The chemical problem at this site was how to grip a surface made mostly of loops, where exposed backbone groups lie among prolines, a methionine, aromatic rings and arginines. The target was a thioredoxin family protein from an unclassified Sulfurimonas, possibly a single domain of it, and the binder was a 94-residue minibinder. Every structure here was a prediction, and every binding outcome was inferred from those structures without any measurement.

Target sequence: MNKLLWLLLPLLADAVDWRSWEQGKAEAHESGRNILAALVRDDCHYCHDMEQAVFNDGAMSRWVEGCFVPVKINLSKRDVPFKARVPMTPTFVILQPDGSIIKTVPGSWNREDFTALTASACTKE

Starting binder sequence: ETAAEAAAREFAAYLKRLQEAAGGEEGENFEFDYEVMYELALEIFAENGVASDDDEGWDSFFDRLRELLKEEGMLDEAFERLMEELRELRRRAQ

Predicted starting complex, target first:
């Protein structure tokens, strides 16, 4: 009975639910999923465009949530909370639950390219 | 090659690696963080023995950087703006 209602939840989810860095670390530790850290700024128009085209897409948001713990870090408001130089935005950093960096994906990408660039770091449940 | 020109060469090489790593199919797909890029330039200056308040060194750095970007076919509006923003940040630091 709840399985049929559970199957409808993906149709209701239409955007990535970005965690804070602190929340994302805790969830990654508990779930074993890698962190997908999106490093952005307020005045970054490529960041805003990608949010609309990629992270507000329902299928894409479900894929991201299944593969990663998504974290948004706004560099207009705080420094990078891990050891990385971020010379451009958007930049995506994938980290293991222990905080070690697996991969860095600089730039804005469409859904297909973003998936291709990040899929190898997807930790299935 | 002067120390400032060596710094420009190292900075240009870094820019080339960034562009190759981030380059989208249809051109620009990122925004530079100009303060981070300015800090990188200062690190490269220090590694090459160029003082951060050396006006002649900065002028030589920007002149050489422009030449190198032009040679690589990389000189576009984004890199012109980067150089303008770096000049402004340097001026504010003086």
């Amino acid at each position: 009975m709840n399985k049929l209602l559970w199957l409808l939840l993906p149709l209701l989810a239409d955007a990535v639910d970005w965690r804070s860095w602190e929340q994302g670390k805790a969830e990654a530790h508990e779930s074993g999923r890698n962190i997908l850290a999106a490093l952005v700024r307020d005045d970054c128009h490529y960041c805003h465009d990608m949010e609309q085209a990629v992270f507000n897409d329902g299928a894409m948001s479900r894929w991201v949530e299944g593969c990663f713990v998504p974290v948004k870090i706004n560099l207009s408001k705080r420094d990078v909370p891990f050891k990385a130089r971020v010379p451009m935005t958007p930049t995506f950093v994938i980290l293991q639950p222990d905080g070690s960096i697996i991969k860095t994906v600089p730039g804005s990408w469409n859904r297909e390219d973003f998936t291709a660039l990040t899929a190898s770091a997807c930790t299935k449940e | 090659e002067t120390a400032a020109e060596a710094a420009a060469r190292e900075f240009a090489a870094y820019l080339k690696r960034l562009q190759e790593a981030a380059g989208g199919e249809e051109g620009e797909n990122f925004e530079f963080d100009y303060e981070v890029m300015y800090e990188l330039a200062l690190e490269i200056f220090a590694e090459n023995g160029v003082a951060s308040d050396d006006d002649e060194g900065w002028d030589s750095f920007f002149d050489r950087l422009r030449e190198l970007l032009k040679e690589e076919g990389m000189l576009d509006e984004a890199f012109e703006r980067l150089m303008e923003e770096l000049r402004e940040l340097r001026r504010r630091a003086q």

In the starting model, the binder met the target with its first two helices and the loop between them. Each candidate was compared with the parent sequence, meaning the best design up to that point.

The first candidate combined G23Q and E31P in the binder's loop. G23 had grazed target W109, while E31 had rested against target C44 and Y46, hydrogen-bonded to H45 and paired backbones with T89. The combination was predicted to weaken binding greatly. No reliable bound arrangement emerged. Proline lacks a backbone NH and may have disrupted the pairing, but the two mutations were not separated here.

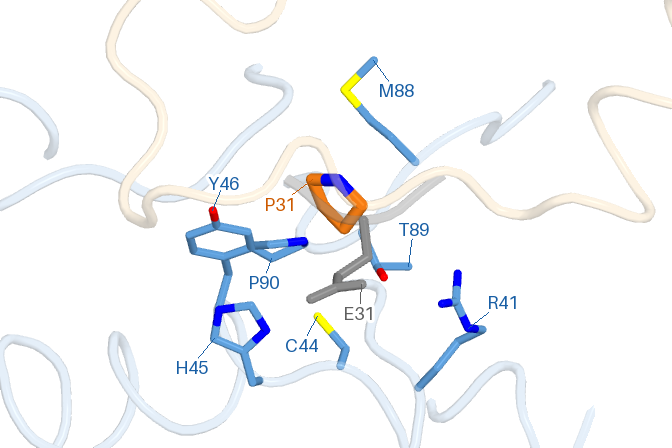
E31P laid onto the parent's pose near target C44, H45, Y46 and T89, with the old side chain gray, the new one orange and target residues blue. These views use one predicted model apiece and draw its polar contacts as dashes; some don't hold up in repeat predictions, and the text doesn't count them.

E43A, in the binder's second helix, replaced a glutamate that formed a salt bridge with target R85. It was computed to be strongly unfavorable. The binder could no longer be placed with confidence, which suggested that the charge pair helped anchor this helix.

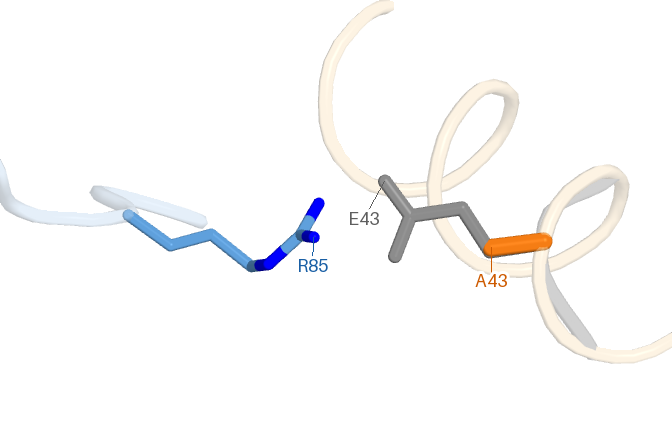
E43A laid onto the parent's pose beside target R85.

E28L changed a loop residue whose backbone hydrogen-bonded to target Y46. This candidate was predicted to bind better and became the parent sequence. Leucine kept that bond. Elsewhere, binder D33 settled against target P87, while binder A22 lost contact with target M88 and binder M37 with target P87. The loop may have shifted, though the contacts did not clearly explain the gain.

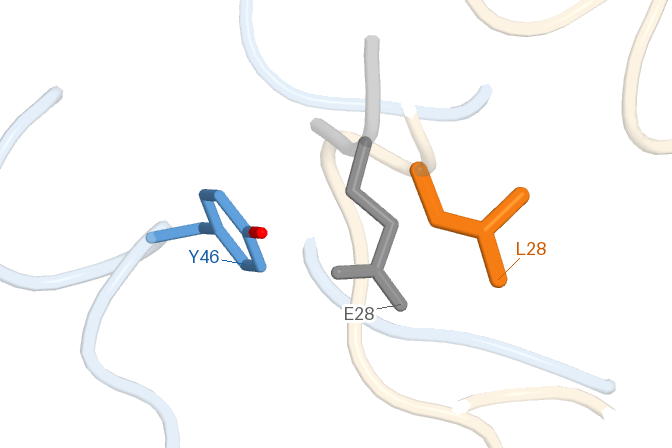
E28L beside target Y46.

E43D shortened the binder's salt-bridge partner for target R85 by one methylene. The mutation was expected to reduce affinity, though less severely than alanine. Aspartate still formed the bridge, so charge apparently supplied part of the benefit and glutamate's longer reach probably allowed better geometry.

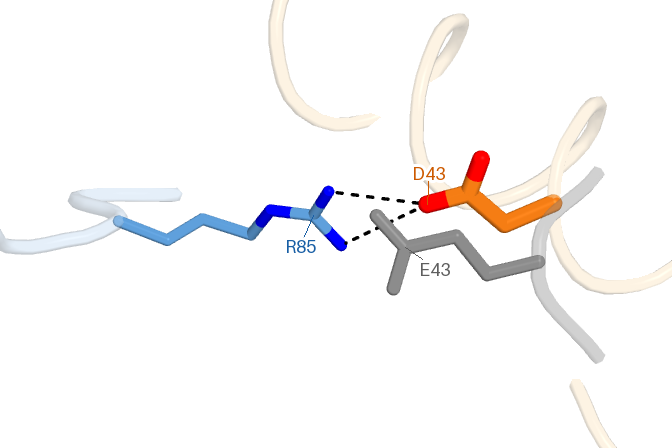
E43D beside target R85.

The next candidate paired L40I in the second helix with G57A in the third. Binder L40 had only brushed target R85, and G57 had no persistent contact with the target. Together they were computed to be favorable, and both were carried forward. I40 lay more fully against R85, while A57 still made no steady contact. Closer packing or alanine's greater helix propensity could have helped, and neither mutation could be credited alone.

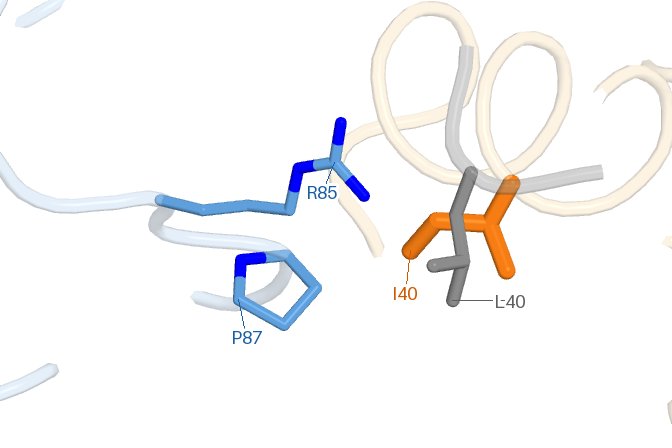
L40I near target R85 and P87.

G23N added a polar side chain where the binder's loop skimmed target W109. It was predicted to be harmless but no improvement, so glycine stayed. Asparagine made equally marginal contact, suggesting that this position contributed little directly.

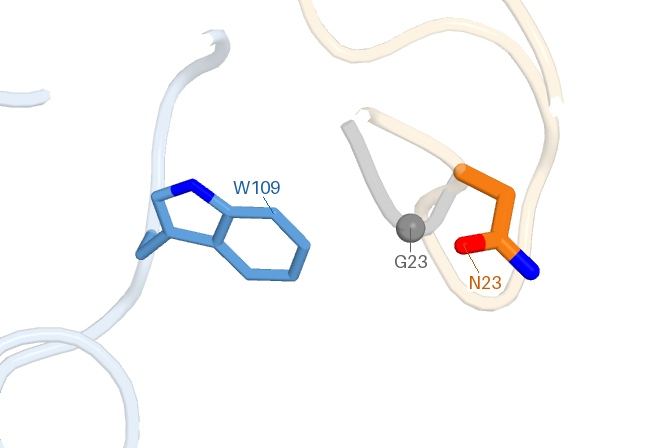
G23N near target W109.

L28V and F30L were tried together in the loop. Binder L28 had made the backbone hydrogen bond to target Y46, and F30 had leaned against target M88. The pair was predicted to be very harmful. The model gave no dependable complex. Either valine's branching near the backbone or the loss of the aromatic ring could have unsettled the loop.

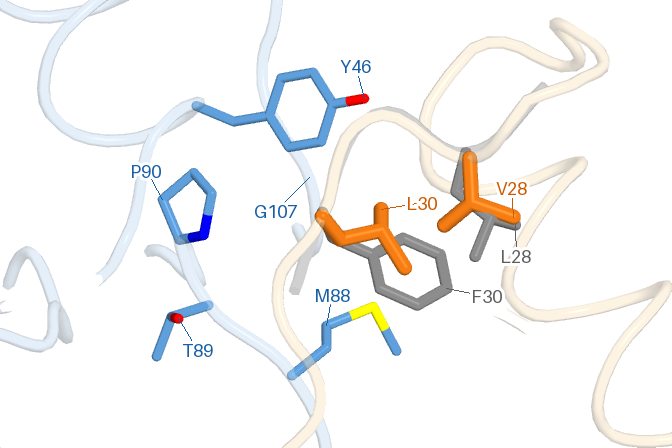
L28V and F30L near target Y46, M88, T89, P90 and G107.

V36A trimmed a residue in the binder's second helix that nestled against target R85 and P87. This mutation was expected to reduce affinity sharply. Alanine made only glancing contact with target V86 and P87. Valine's methyl groups probably filled the space between the proline ring and the aliphatic part of the arginine.

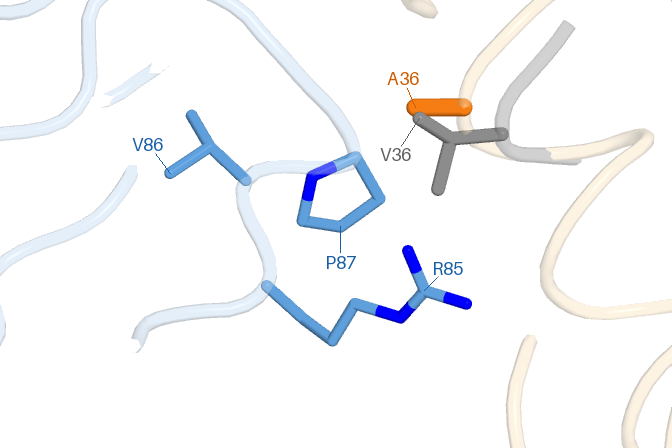
V36A among target R85, V86 and P87.

E31P was then tested alone. In this parent, binder E31 lay against target C44 and Y46 and shared a backbone hydrogen bond with T89. The candidate was predicted to bind far worse. Again no trustworthy pose was found, so proline was sufficient for such a loss without G23Q. Its ring restricts the backbone and removes a hydrogen-bond donor, both plausibly costly in a segment that pairs with the target's main chain.

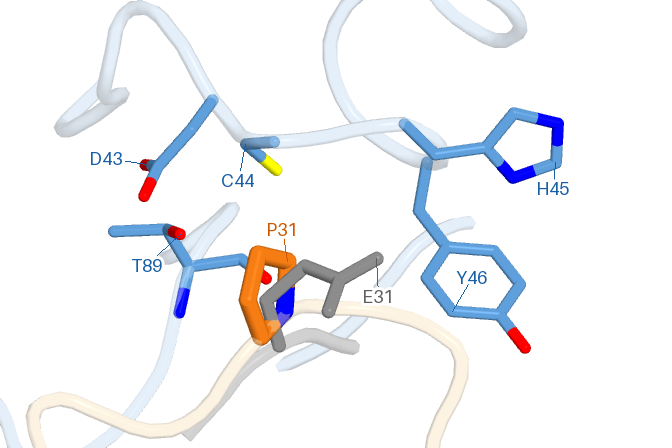
E31P laid onto the parent's pose near target C44, H45, Y46 and T89.

Another candidate joined A22L in the first helix with F32M in the loop. Binder A22 had sat against target P106, and F32 had lightly touched target P87 and M88. The combination was computed to be unfavorable. L22 reached both M88 and P106, and M32 remained peripheral. Binder A21 gained contact with P106, but binder L18 lost P87 and V36 lost R85. The larger leucine may have displaced the helices, although F32M could also have been responsible.

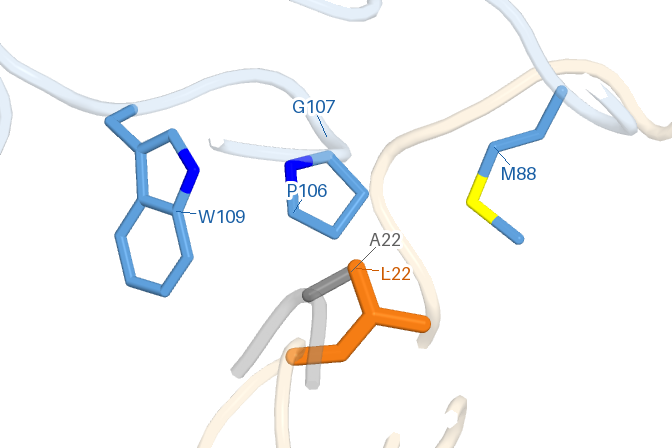
A22L near target M88, P106, G107 and W109.

I40A cut back the binder side chain lying along target R85. Predicted binding was essentially unchanged, and the parent kept isoleucine. Alanine scarcely reached the arginine, so this packing appeared dispensable. That also cast doubt on it as the source of the earlier gain from L40I with G57A.

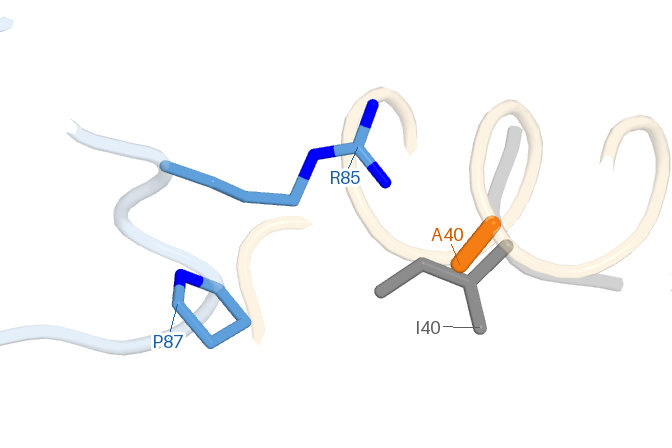
I40A near target R85 and P87.

F30M and E31N altered adjacent loop residues of the binder. F30 had contacted target M88, while E31 had contacted target C44 and Y46 and paired with the T89 backbone. This candidate was predicted to weaken binding substantially. M30 still met M88. N31 kept C44 and the T89 pairing, and hydrogen-bonded to the backbones of H45 and Y46, but no longer rested against Y46. Those new bonds apparently did not make up for the lost ring, the lost glutamate, or both.

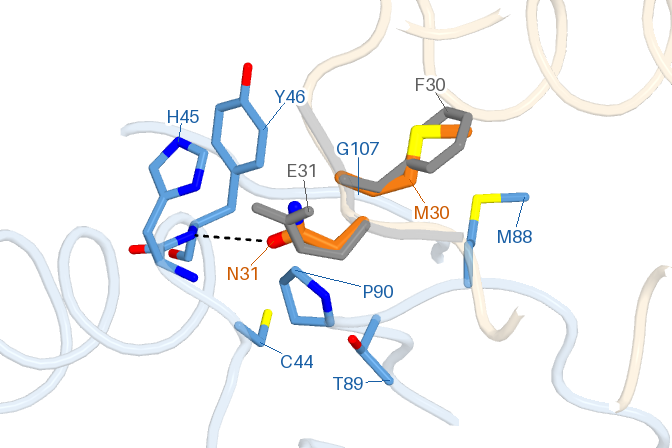
F30M and E31N near target C44, H45, Y46, M88 and T89.

F30H changed only the binder ring that lay against target M88. It was computed to be highly unfavorable. Histidine retained the contact, so simply touching the methionine was not enough. A smaller, more polar ring probably suited this nonpolar spot poorly. Phenylalanine's size and hydrophobicity together would also fit the results with leucine and methionine, though both had come with a second mutation.

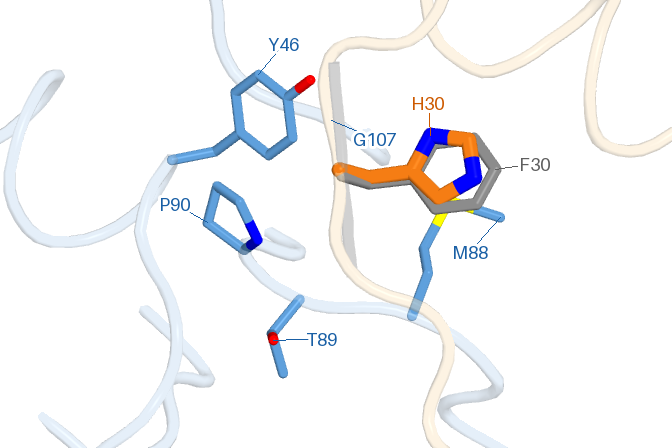
F30H near target Y46, M88, T89, P90 and G107.

F32Y added a hydroxyl to a binder ring at the fringe of target P87 and M88. The mutation was predicted to be neutral and was not kept. Tyrosine touched the same residues just as lightly, probably leaving its hydroxyl with little to gain or disturb.

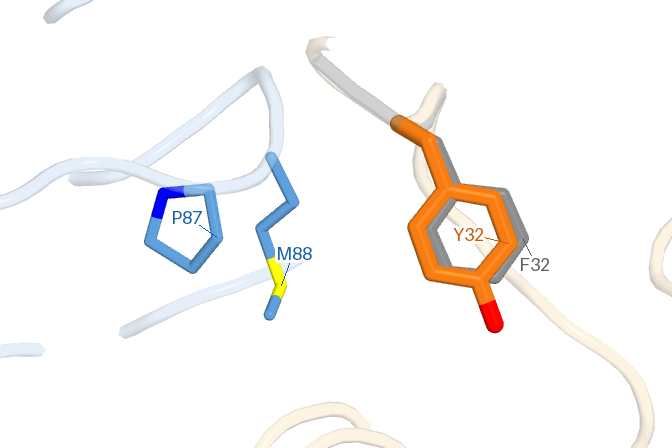
F32Y near target P87 and M88.

A22N placed an amide where the binder's alanine met target P106. It was expected to enhance affinity, and this candidate became the parent sequence. Asparagine hydrogen-bonded to the P106 backbone, while binder L18 lost its contact with target P87. A proline backbone can only accept such a bond, so the gain probably came from a short donor satisfying its carbonyl.

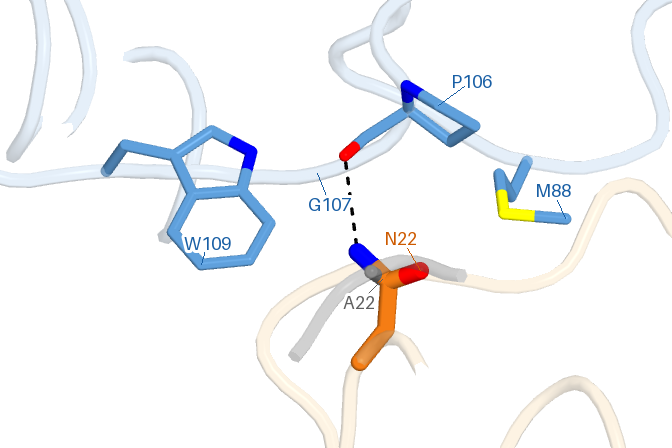
A22N near target M88, P106, G107 and W109.

N22W exchanged that binder amide, with its bond to target P106, for an indole. The candidate was predicted to bind much worse. The hydrogen bond disappeared, and tryptophan merely grazed target W109. The large ring seemed unable to fit where the compact donor had sat.

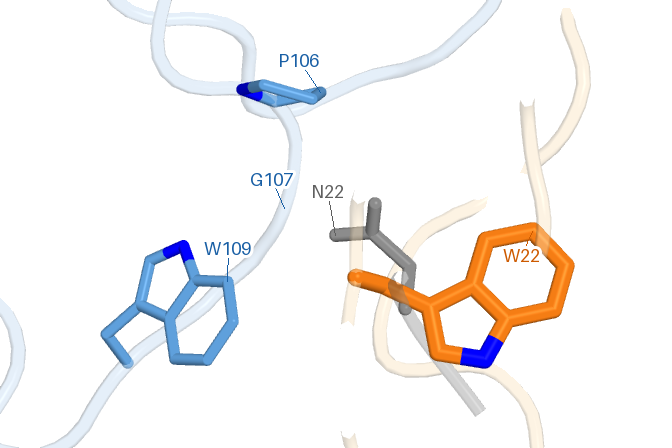
N22W near target P106, G107 and W109.

Y14A in the first helix was combined with I40L in the second. Binder Y14 had made slight contact with target P87, and I40 had lain against target R85. The pair was computed to be markedly unfavorable. A14 had no lasting target contact, and L40 only skimmed R85. Since position 40 had tolerated alanine, suspicion fell on the loss of tyrosine, which may have supported the binder's own fold, but Y14A was never tested alone.

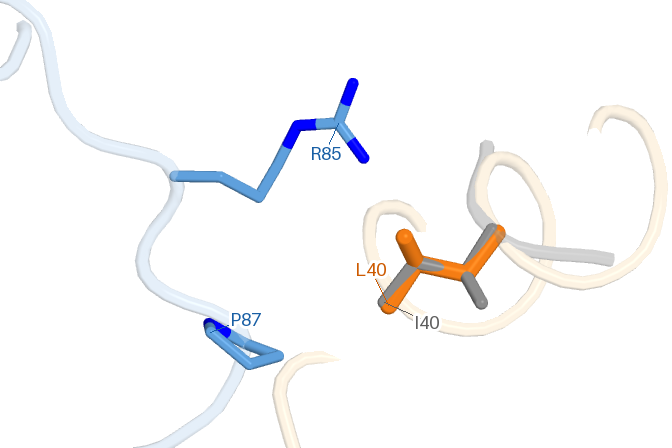
I40L near target R85 and P87.

L28M replaced the branched loop residue whose backbone bonded to target Y46. It was predicted to be severely harmful. Methionine preserved that bond, but binder N22 lost its hydrogen bond to target P106. The side chain at position 28 may have influenced how the loop and first helix sat, though its own contacts offered no explanation.

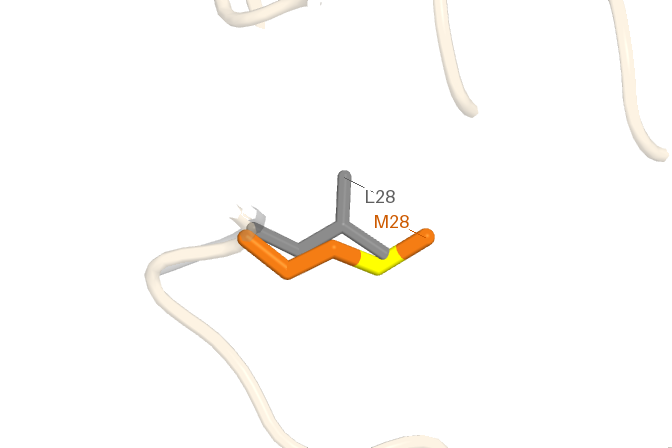
L28M, with no target residue close enough to be drawn.

The best design overall carried A22N, E28L, L40I and G57A. It was predicted to bind far better than the starting sequence, with a confidently modelled interface.

Final binder sequence: ETAAEAAAREFAAYLKRLQEANGGEEGLNFEFDYEVMYEIALEIFAENGVASDDDEAWDSFFDRLRELLKEEGMLDEAFERLMEELRELRRRAQ

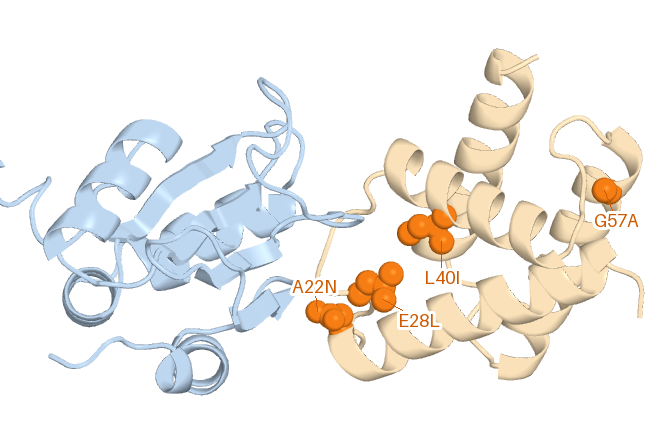
The final complex, with the target pale blue, the binder pale orange and the side chains that differ from the start as orange spheres.

For this target, the predictions favored a binder loop that matched exposed main chain, with N29 bonding to target S108, E31 to T89 and D33 to P87, although positions 29 and 33 were never varied. Within that loop, they favored phenylalanine at 30 against target M88, glutamate at 31 beside target C44, H45 and Y46, and leucine at 28 for reasons that stayed unclear. On the flanking helices, they favored a short hydrogen-bond donor at 22 for target P106, valine's nonpolar bulk at 36 against target R85 and P87, and a long acidic side chain at 43 for R85. Binder positions 23, 32 and 40 each tolerated a substitution on its own. The changes to avoid, by these predictions, were proline at 31, a smaller polar ring at 30, methionine at 28, a bulky ring at 22, alanine at 36, and a shortened or missing acid at 43.